The excisionase of transposon Tn916, from Bacillota, presents a mixed chemical problem. Its helices expose aromatic and aliphatic side chains among acidic and basic ones, so a binder must cover a nonpolar patch while accommodating charges of both signs.

Target sequence: MKREEIPVWRKYSLSIQEAAAYFGIGEKRLREFIAYGQDDDCFITIGSHIRIKREKFAERLDEMAVI

The starting design is a helical minibinder of 86 residues: SRLERKVRRLREDAEALIREYEGSRNPRIQALLAKLRKLLRLIKEEERIAAKITSAAQLEASNKTYSEYAWAFISLKDAIEKLAAQ

Computed backbone of the complex, before any changes:
Amino acid sequence: MKREEIPVWRKYSLSIQEAAAYFGIGEKRLREFIAYGQDDDCFITIGSHIRIKREKFAERLDEMAVI
Amino acid sequence: SRLERKVRRLREDAEALIREYEGSRNPRIQALLAKLRKLLRLIKEEERIAAKITSAAQLEASNKTYSEYAWAFISLKDAIEKLAAQ
């Protein structure tokens, strides 16, 4: 029996590919931003993969747009 | 401190990017380098601020500033590299 997939806009955390598509920023640019170590609370390391907290990162982007 | 190390790395990466492209004959790249040099001055100032932080409020403000500068740097780097690849 297969689990029902959670759509991207309802997920707590996103893969880099999902976050790039959801936020409309290039994967290369997103990976560079992560590489600069922006706040651990926006990013989660699971094994060898990094996940992006959808709502936390959205808040970060909103703050940048206002400034 | 961790923030201090992040700001230092950003300064070093900005300096390296300037050295890589400062000889470019492309005037659009030179215009972007001028913006990057202005950002570098701000990064250097933030590095001094980060070294002297003593409160949680100062740390929070400096982390926000670091994030803004990192994003600005990534955007300038992307623009320079795209022009260089043409």

All structures and effects described here come from computational prediction, with no laboratory measurement. Each mutant is compared with the parent, meaning the best design up to that point. The binder meets the target through helices 1 and 3.

## Mutant 1: I74V

The substitution I74V, in helix 3, is predicted to improve binding. Valine lies against the same target residues as isoleucine does: Arg29, Glu32, Phe33 and Tyr36. The binder's Ala70 also gains contact with Phe33, which suggests that the shorter side chain lets the helix settle closer. Val74 is carried forward.

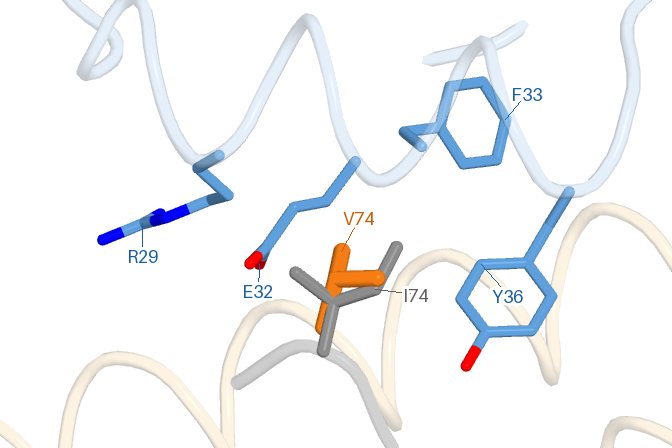
I74V is shown with the old side chain in gray, the new one in orange, and target residues Arg29, Glu32, Phe33 and Tyr36 in blue. Dashes in these pictures mark polar contacts in a single prediction; some don't hold up in repeat predictions, and the text doesn't count them.

## Mutant 2: S67E

S67E is predicted to impair binding. The parent's serine, in helix 3, only grazes the target's Phe33, Arg60 and Met64, and the mutant cannot be placed reliably. A carboxylate may be poorly suited to this partly nonpolar spot. The parent keeps Ser67.

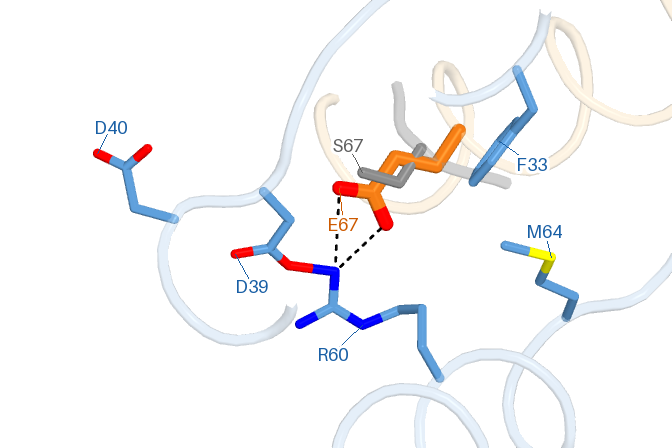
S67E is shown with target residues Phe33, Asp39, Asp40, Arg60 and Met64.

## Mutant 3: A70E

A70E is predicted to be severely damaging and is discarded. The alanine methyl group projects from helix 3 onto the target's Phe33 and Tyr36. No dependable pose emerges for the mutant, but glutamate probably brings both excess bulk and an unpaired charge against these rings.

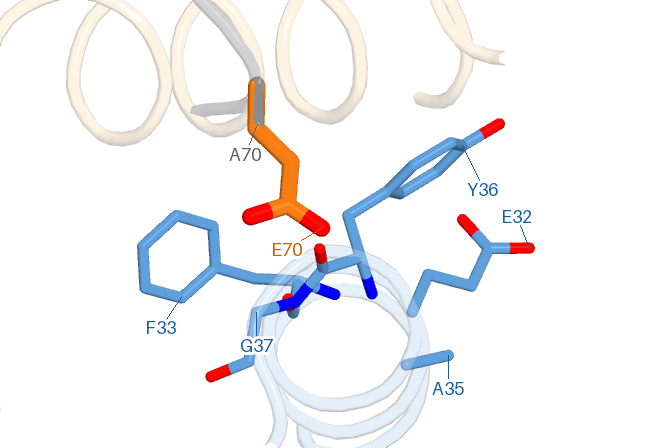
A70E is laid onto the parent's pose near target residues Glu32, Phe33 and Tyr36.

## Mutant 4: S75Y

Farther along helix 3, S75Y is predicted to be damaging, so serine stays. It makes only glancing contact with the target's Arg29. A large ring may not fit beside that arginine, although the mutant's placement is too uncertain to show a cause.

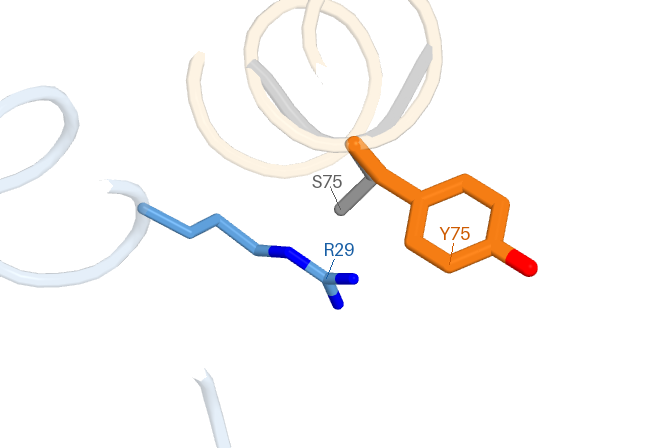
S75Y is superimposed on the parent's pose beside target Arg29.

## Mutant 5: K64R and E68K

Together, K64R and E68K in helix 3 are predicted to be advantageous. Arginine preserves the salt bridge that lysine makes with the target's Glu63, though it approaches the like charge of target Arg60. At position 68, glutamate touches the target's Met64, whereas lysine reaches both Met64 and Ile67. Its longer hydrocarbon stem may suit this nonpolar surface, but neither substitution can be credited alone. Both enter the parent.

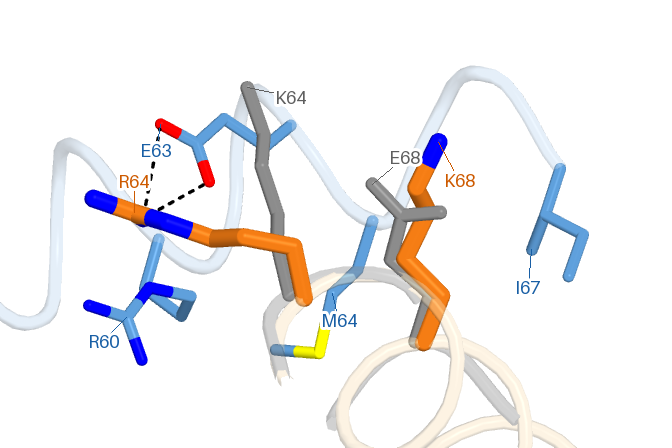
K64R and E68K are shown with target residues Arg60, Glu63, Met64 and Ile67.

## Mutant 6: A70I and W71N

Combining A70I with W71N is predicted to impair binding greatly, and neither is kept. In the parent, Ala70 rests on the target's Phe33 and Tyr36, while Trp71 spans target Ile25, Arg29, Phe33, Leu61 and Met64. The mutant has no reliable pose. A small, polar asparagine is unlikely to replace the broad indole ring, and isoleucine may crowd the alanine site. Either could be responsible.

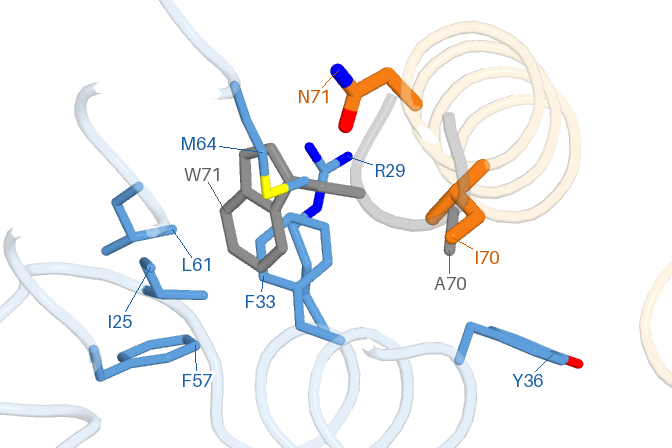
A70I and W71N are shown with target residues including Ile25, Phe33, Tyr36, Leu61 and Met64.

## Mutant 7: V74H

V74H is predicted to be highly damaging, and valine remains. It nestles among the target's Arg29, Glu32, Phe33 and Tyr36, whereas the histidine mutant cannot be positioned with confidence. The wider, more polar imidazole probably fits this space poorly.

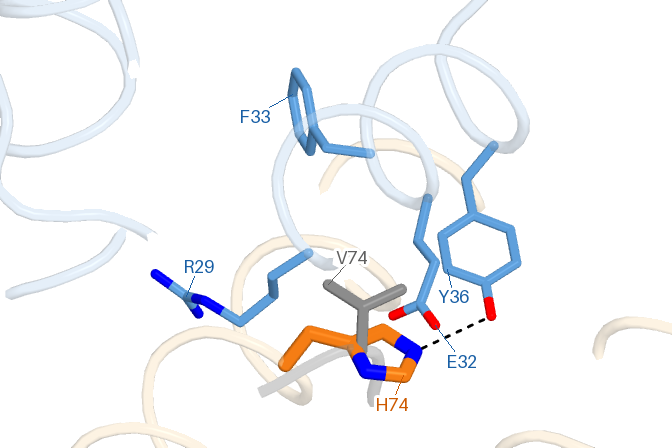
V74H is shown among target residues Arg29, Glu32, Phe33 and Tyr36.

## Mutant 8: V74Y

At the same position, V74Y is predicted to impair binding severely and is dropped. Valine's close packing gives way to an uncertain complex. Taken with isoleucine and histidine, tyrosine points to a size limit, since valine is both the smallest and the most favored of the four.

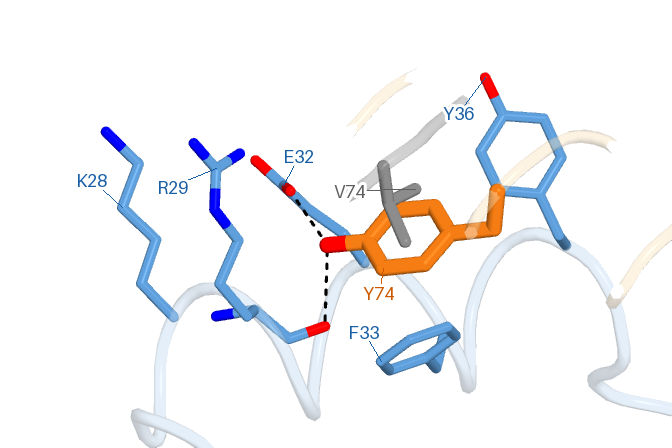
V74Y is shown with target residues Lys28, Arg29, Glu32, Phe33 and Tyr36.

## Mutant 9: D78W

D78W, late in helix 3, is predicted to be damaging. A salt bridge with the target's Arg29 becomes a packing contact. Elsewhere, the binder's Glu81 loses its bridge to target Lys28, and its Arg64 switches from target Glu63 to Asp41. Binder Lys77 also leaves the like charge of Lys28. Such scattered changes suggest that the bulky ring shifts the whole helix. The parent is unchanged.

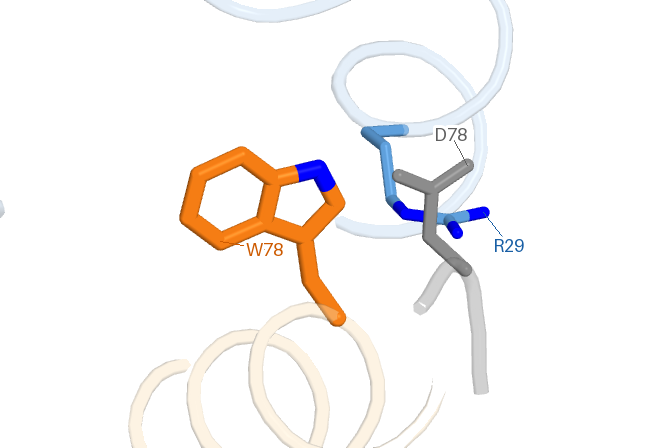
D78W is shown beside target Arg29.

## Mutant 10: S67K and S75N

The pair S67K and S75N is predicted to impair binding and is set aside. In this parent, Ser67 hydrogen-bonds to the target's Asp40. Lysine makes a salt bridge there instead but sits near the positive charge of target Arg60. Meanwhile, the binder's Arg64 moves away from Arg60 and loses its bridge to Glu63. Asn75, like serine, just brushes target Arg29. The contacts implicate the lysine, without isolating its effect.

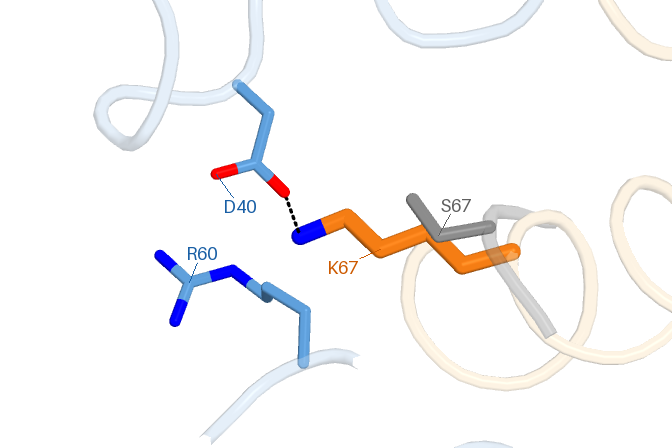
S67K is shown with target residues Asp40 and Arg60.

## Mutant 11: Y69I

Y69I, in helix 3, is predicted to be tolerated, with no clear change, and is not adopted. Tyrosine leans on the target's Ile67, while isoleucine finds no consistent partner. The binder's Lys68 and Ala70 also lose contact with target Ile67 and Tyr36, respectively. These particular contacts appear to contribute little.

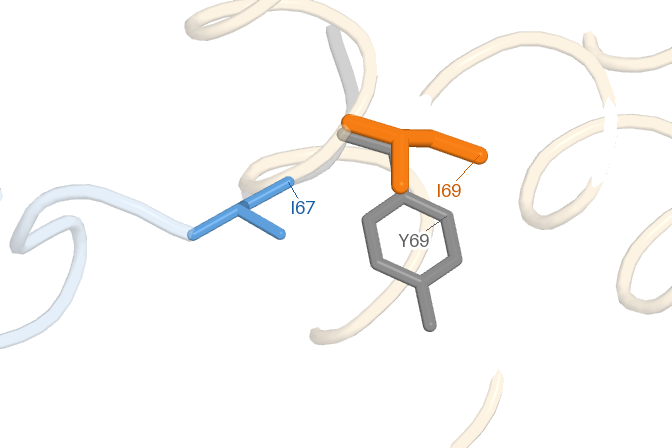
Y69I is shown beside target Ile67.

## Mutant 12: S67L

S67L is predicted to be advantageous. Leucine gives up serine's hydrogen bond to the target's Asp40 and lies against both Asp40 and Phe33. Considered alongside the glutamate and lysine mutants, this suggests that covering the aromatic ring is worth more here than adding a charge. Leu67 joins the parent.

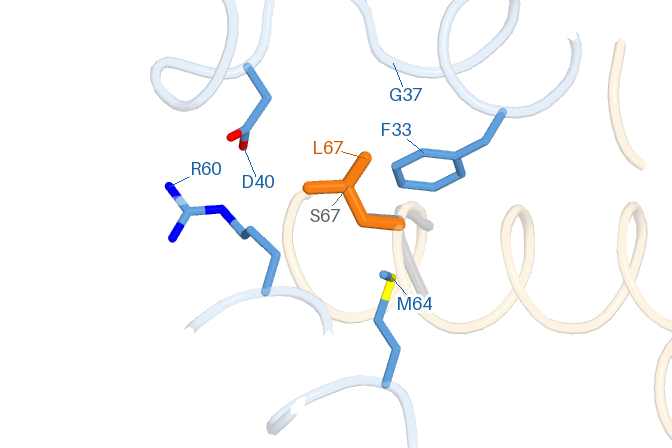
S67L is shown with target residues Phe33, Gly37, Asp40, Arg60 and Met64.

## Mutant 13: A72L and F73Y

The neighboring helix 3 substitutions A72L and F73Y are predicted to be neutral together. Alanine contacts the target's Ile67, but leucine only skims it, and the binder's Tyr69 loses it. Either aromatic ring at position 73 rests against target Tyr36. The added bulk seems to bring no useful packing, and the parent stands.

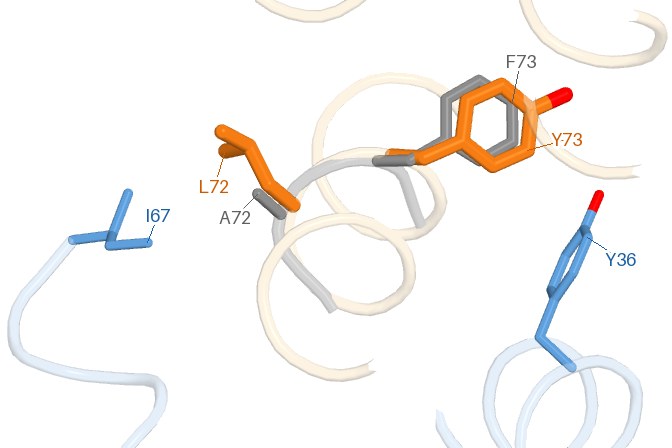
A72L and F73Y are shown with target residues Tyr36 and Ile67.

## Mutant 14: A56P

A56P is predicted to leave binding about the same and is not retained. Neither residue makes lasting contact with the target. Proline usually disrupts helices, but its location near the start of helix 3 probably limits the cost.

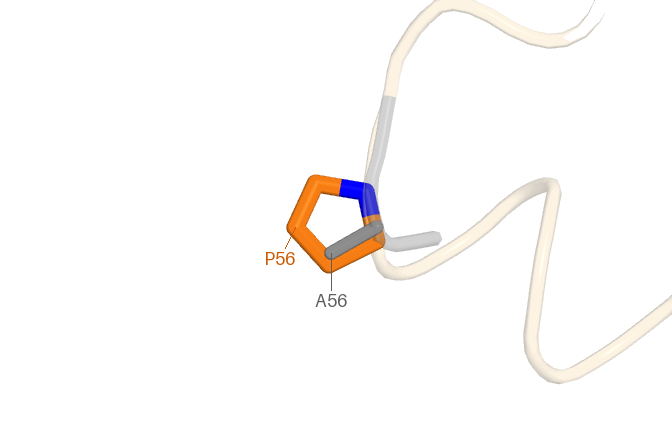
A56P is shown with no target residue near enough to draw.

## Mutant 15: K68Q

K68Q is predicted to be damaging, so lysine stays. It extends along the target's Met64 and Ile67, whereas glutamine makes only marginal contact with Glu63. The loss may reflect shorter reach, the removal of a positive charge near an acidic residue, or both.

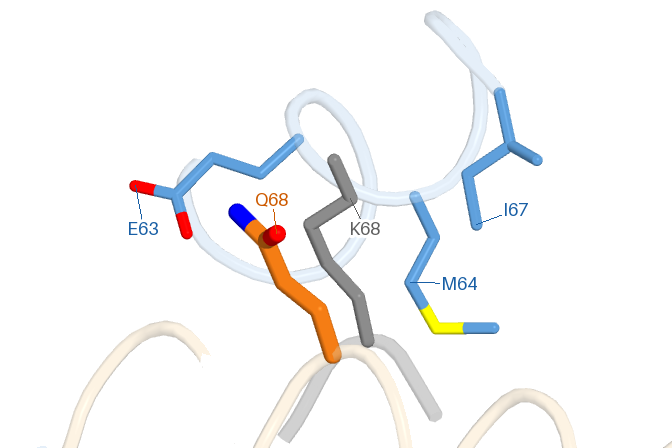
K68Q is shown with target residues Glu63, Met64 and Ile67.

## Mutant 16: D13Y

In helix 1, D13Y is predicted to impair binding greatly. Aspartate both touches the target's Tyr36 and hydrogen-bonds to it. Tyrosine keeps only the packing, and the binder's Val74 loses contact with target Phe33. A short hydrogen-bond acceptor may help hold Tyr36 in place, or the larger ring may push the partners apart. Asp13 is retained.

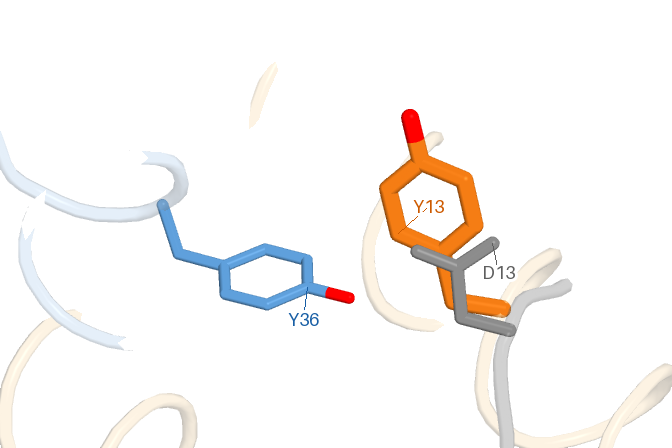
D13Y is shown beside target Tyr36.

## Mutant 17: S75N and D78S

S75N with D78S is predicted to improve binding, and both are kept. Asparagine preserves the hydrogen bond that Ser75 makes to the target's Arg29 in this parent. The binder's Asp78 now scarcely reaches that arginine, as is also true of its replacement, so no salt bridge is sacrificed. Binder Lys82 comes near the like charge of Arg29. These contacts do not explain the gain.

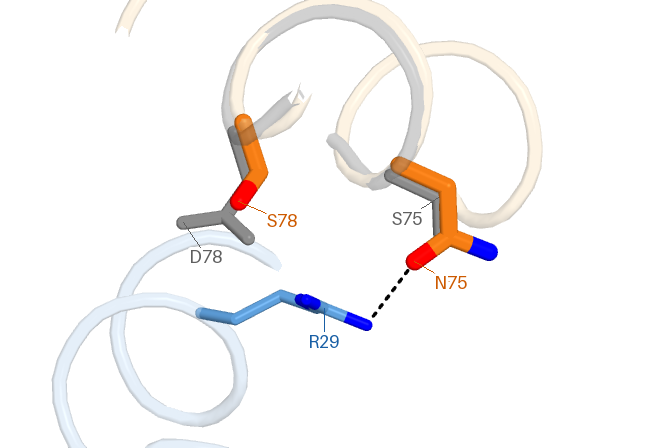
S75N and D78S are shown beside target Arg29.

## What the target favors

Mutant 17 is the best design overall and is predicted to bind far better than the starting design. It carries K64R, S67L, E68K, I74V, S75N and D78S.

Final sequence: SRLERKVRRLREDAEALIREYEGSRNPRIQALLAKLRKLLRLIKEEERIAAKITSAAQLEASNRTYLKYAWAFVNLKSAIEKLAAQ

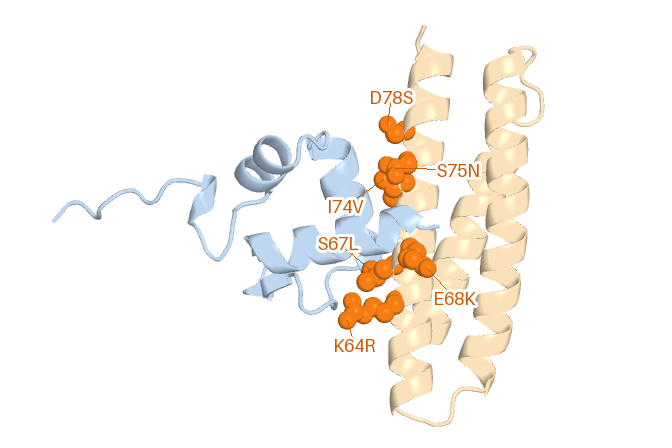
The final complex is shown with the target in pale blue, the binder in pale orange, and side chains that differ from the start as orange spheres.

The predictions favor a closely fitted nonpolar face on helix 3, centered on the target's Phe33 and Tyr36. On the binder, this means small side chains at Ala70 and Val74, a larger aliphatic one at Leu67, and probably the broad ring of Trp71, which is never varied alone. From helix 1, Asp13 supplies a short hydrogen-bonding partner for target Tyr36.

Around this core, the favored design places long basic side chains at positions 64 and 68, toward the target's Glu63 and Met64, and compact, neutral polar ones at 75 and 78, near its Arg29. The binder's Lys77 and Glu81 form modelled salt bridges with target Glu32 and Lys28, though their value is untested. Binder positions 56, 69, 72 and 73 accept the substitutions examined.

The predictions argue against aromatic rings at binder positions 13, 74, 75 and 78, glutamate at 67 or 70, glutamine at 68, and possibly lysine at 67.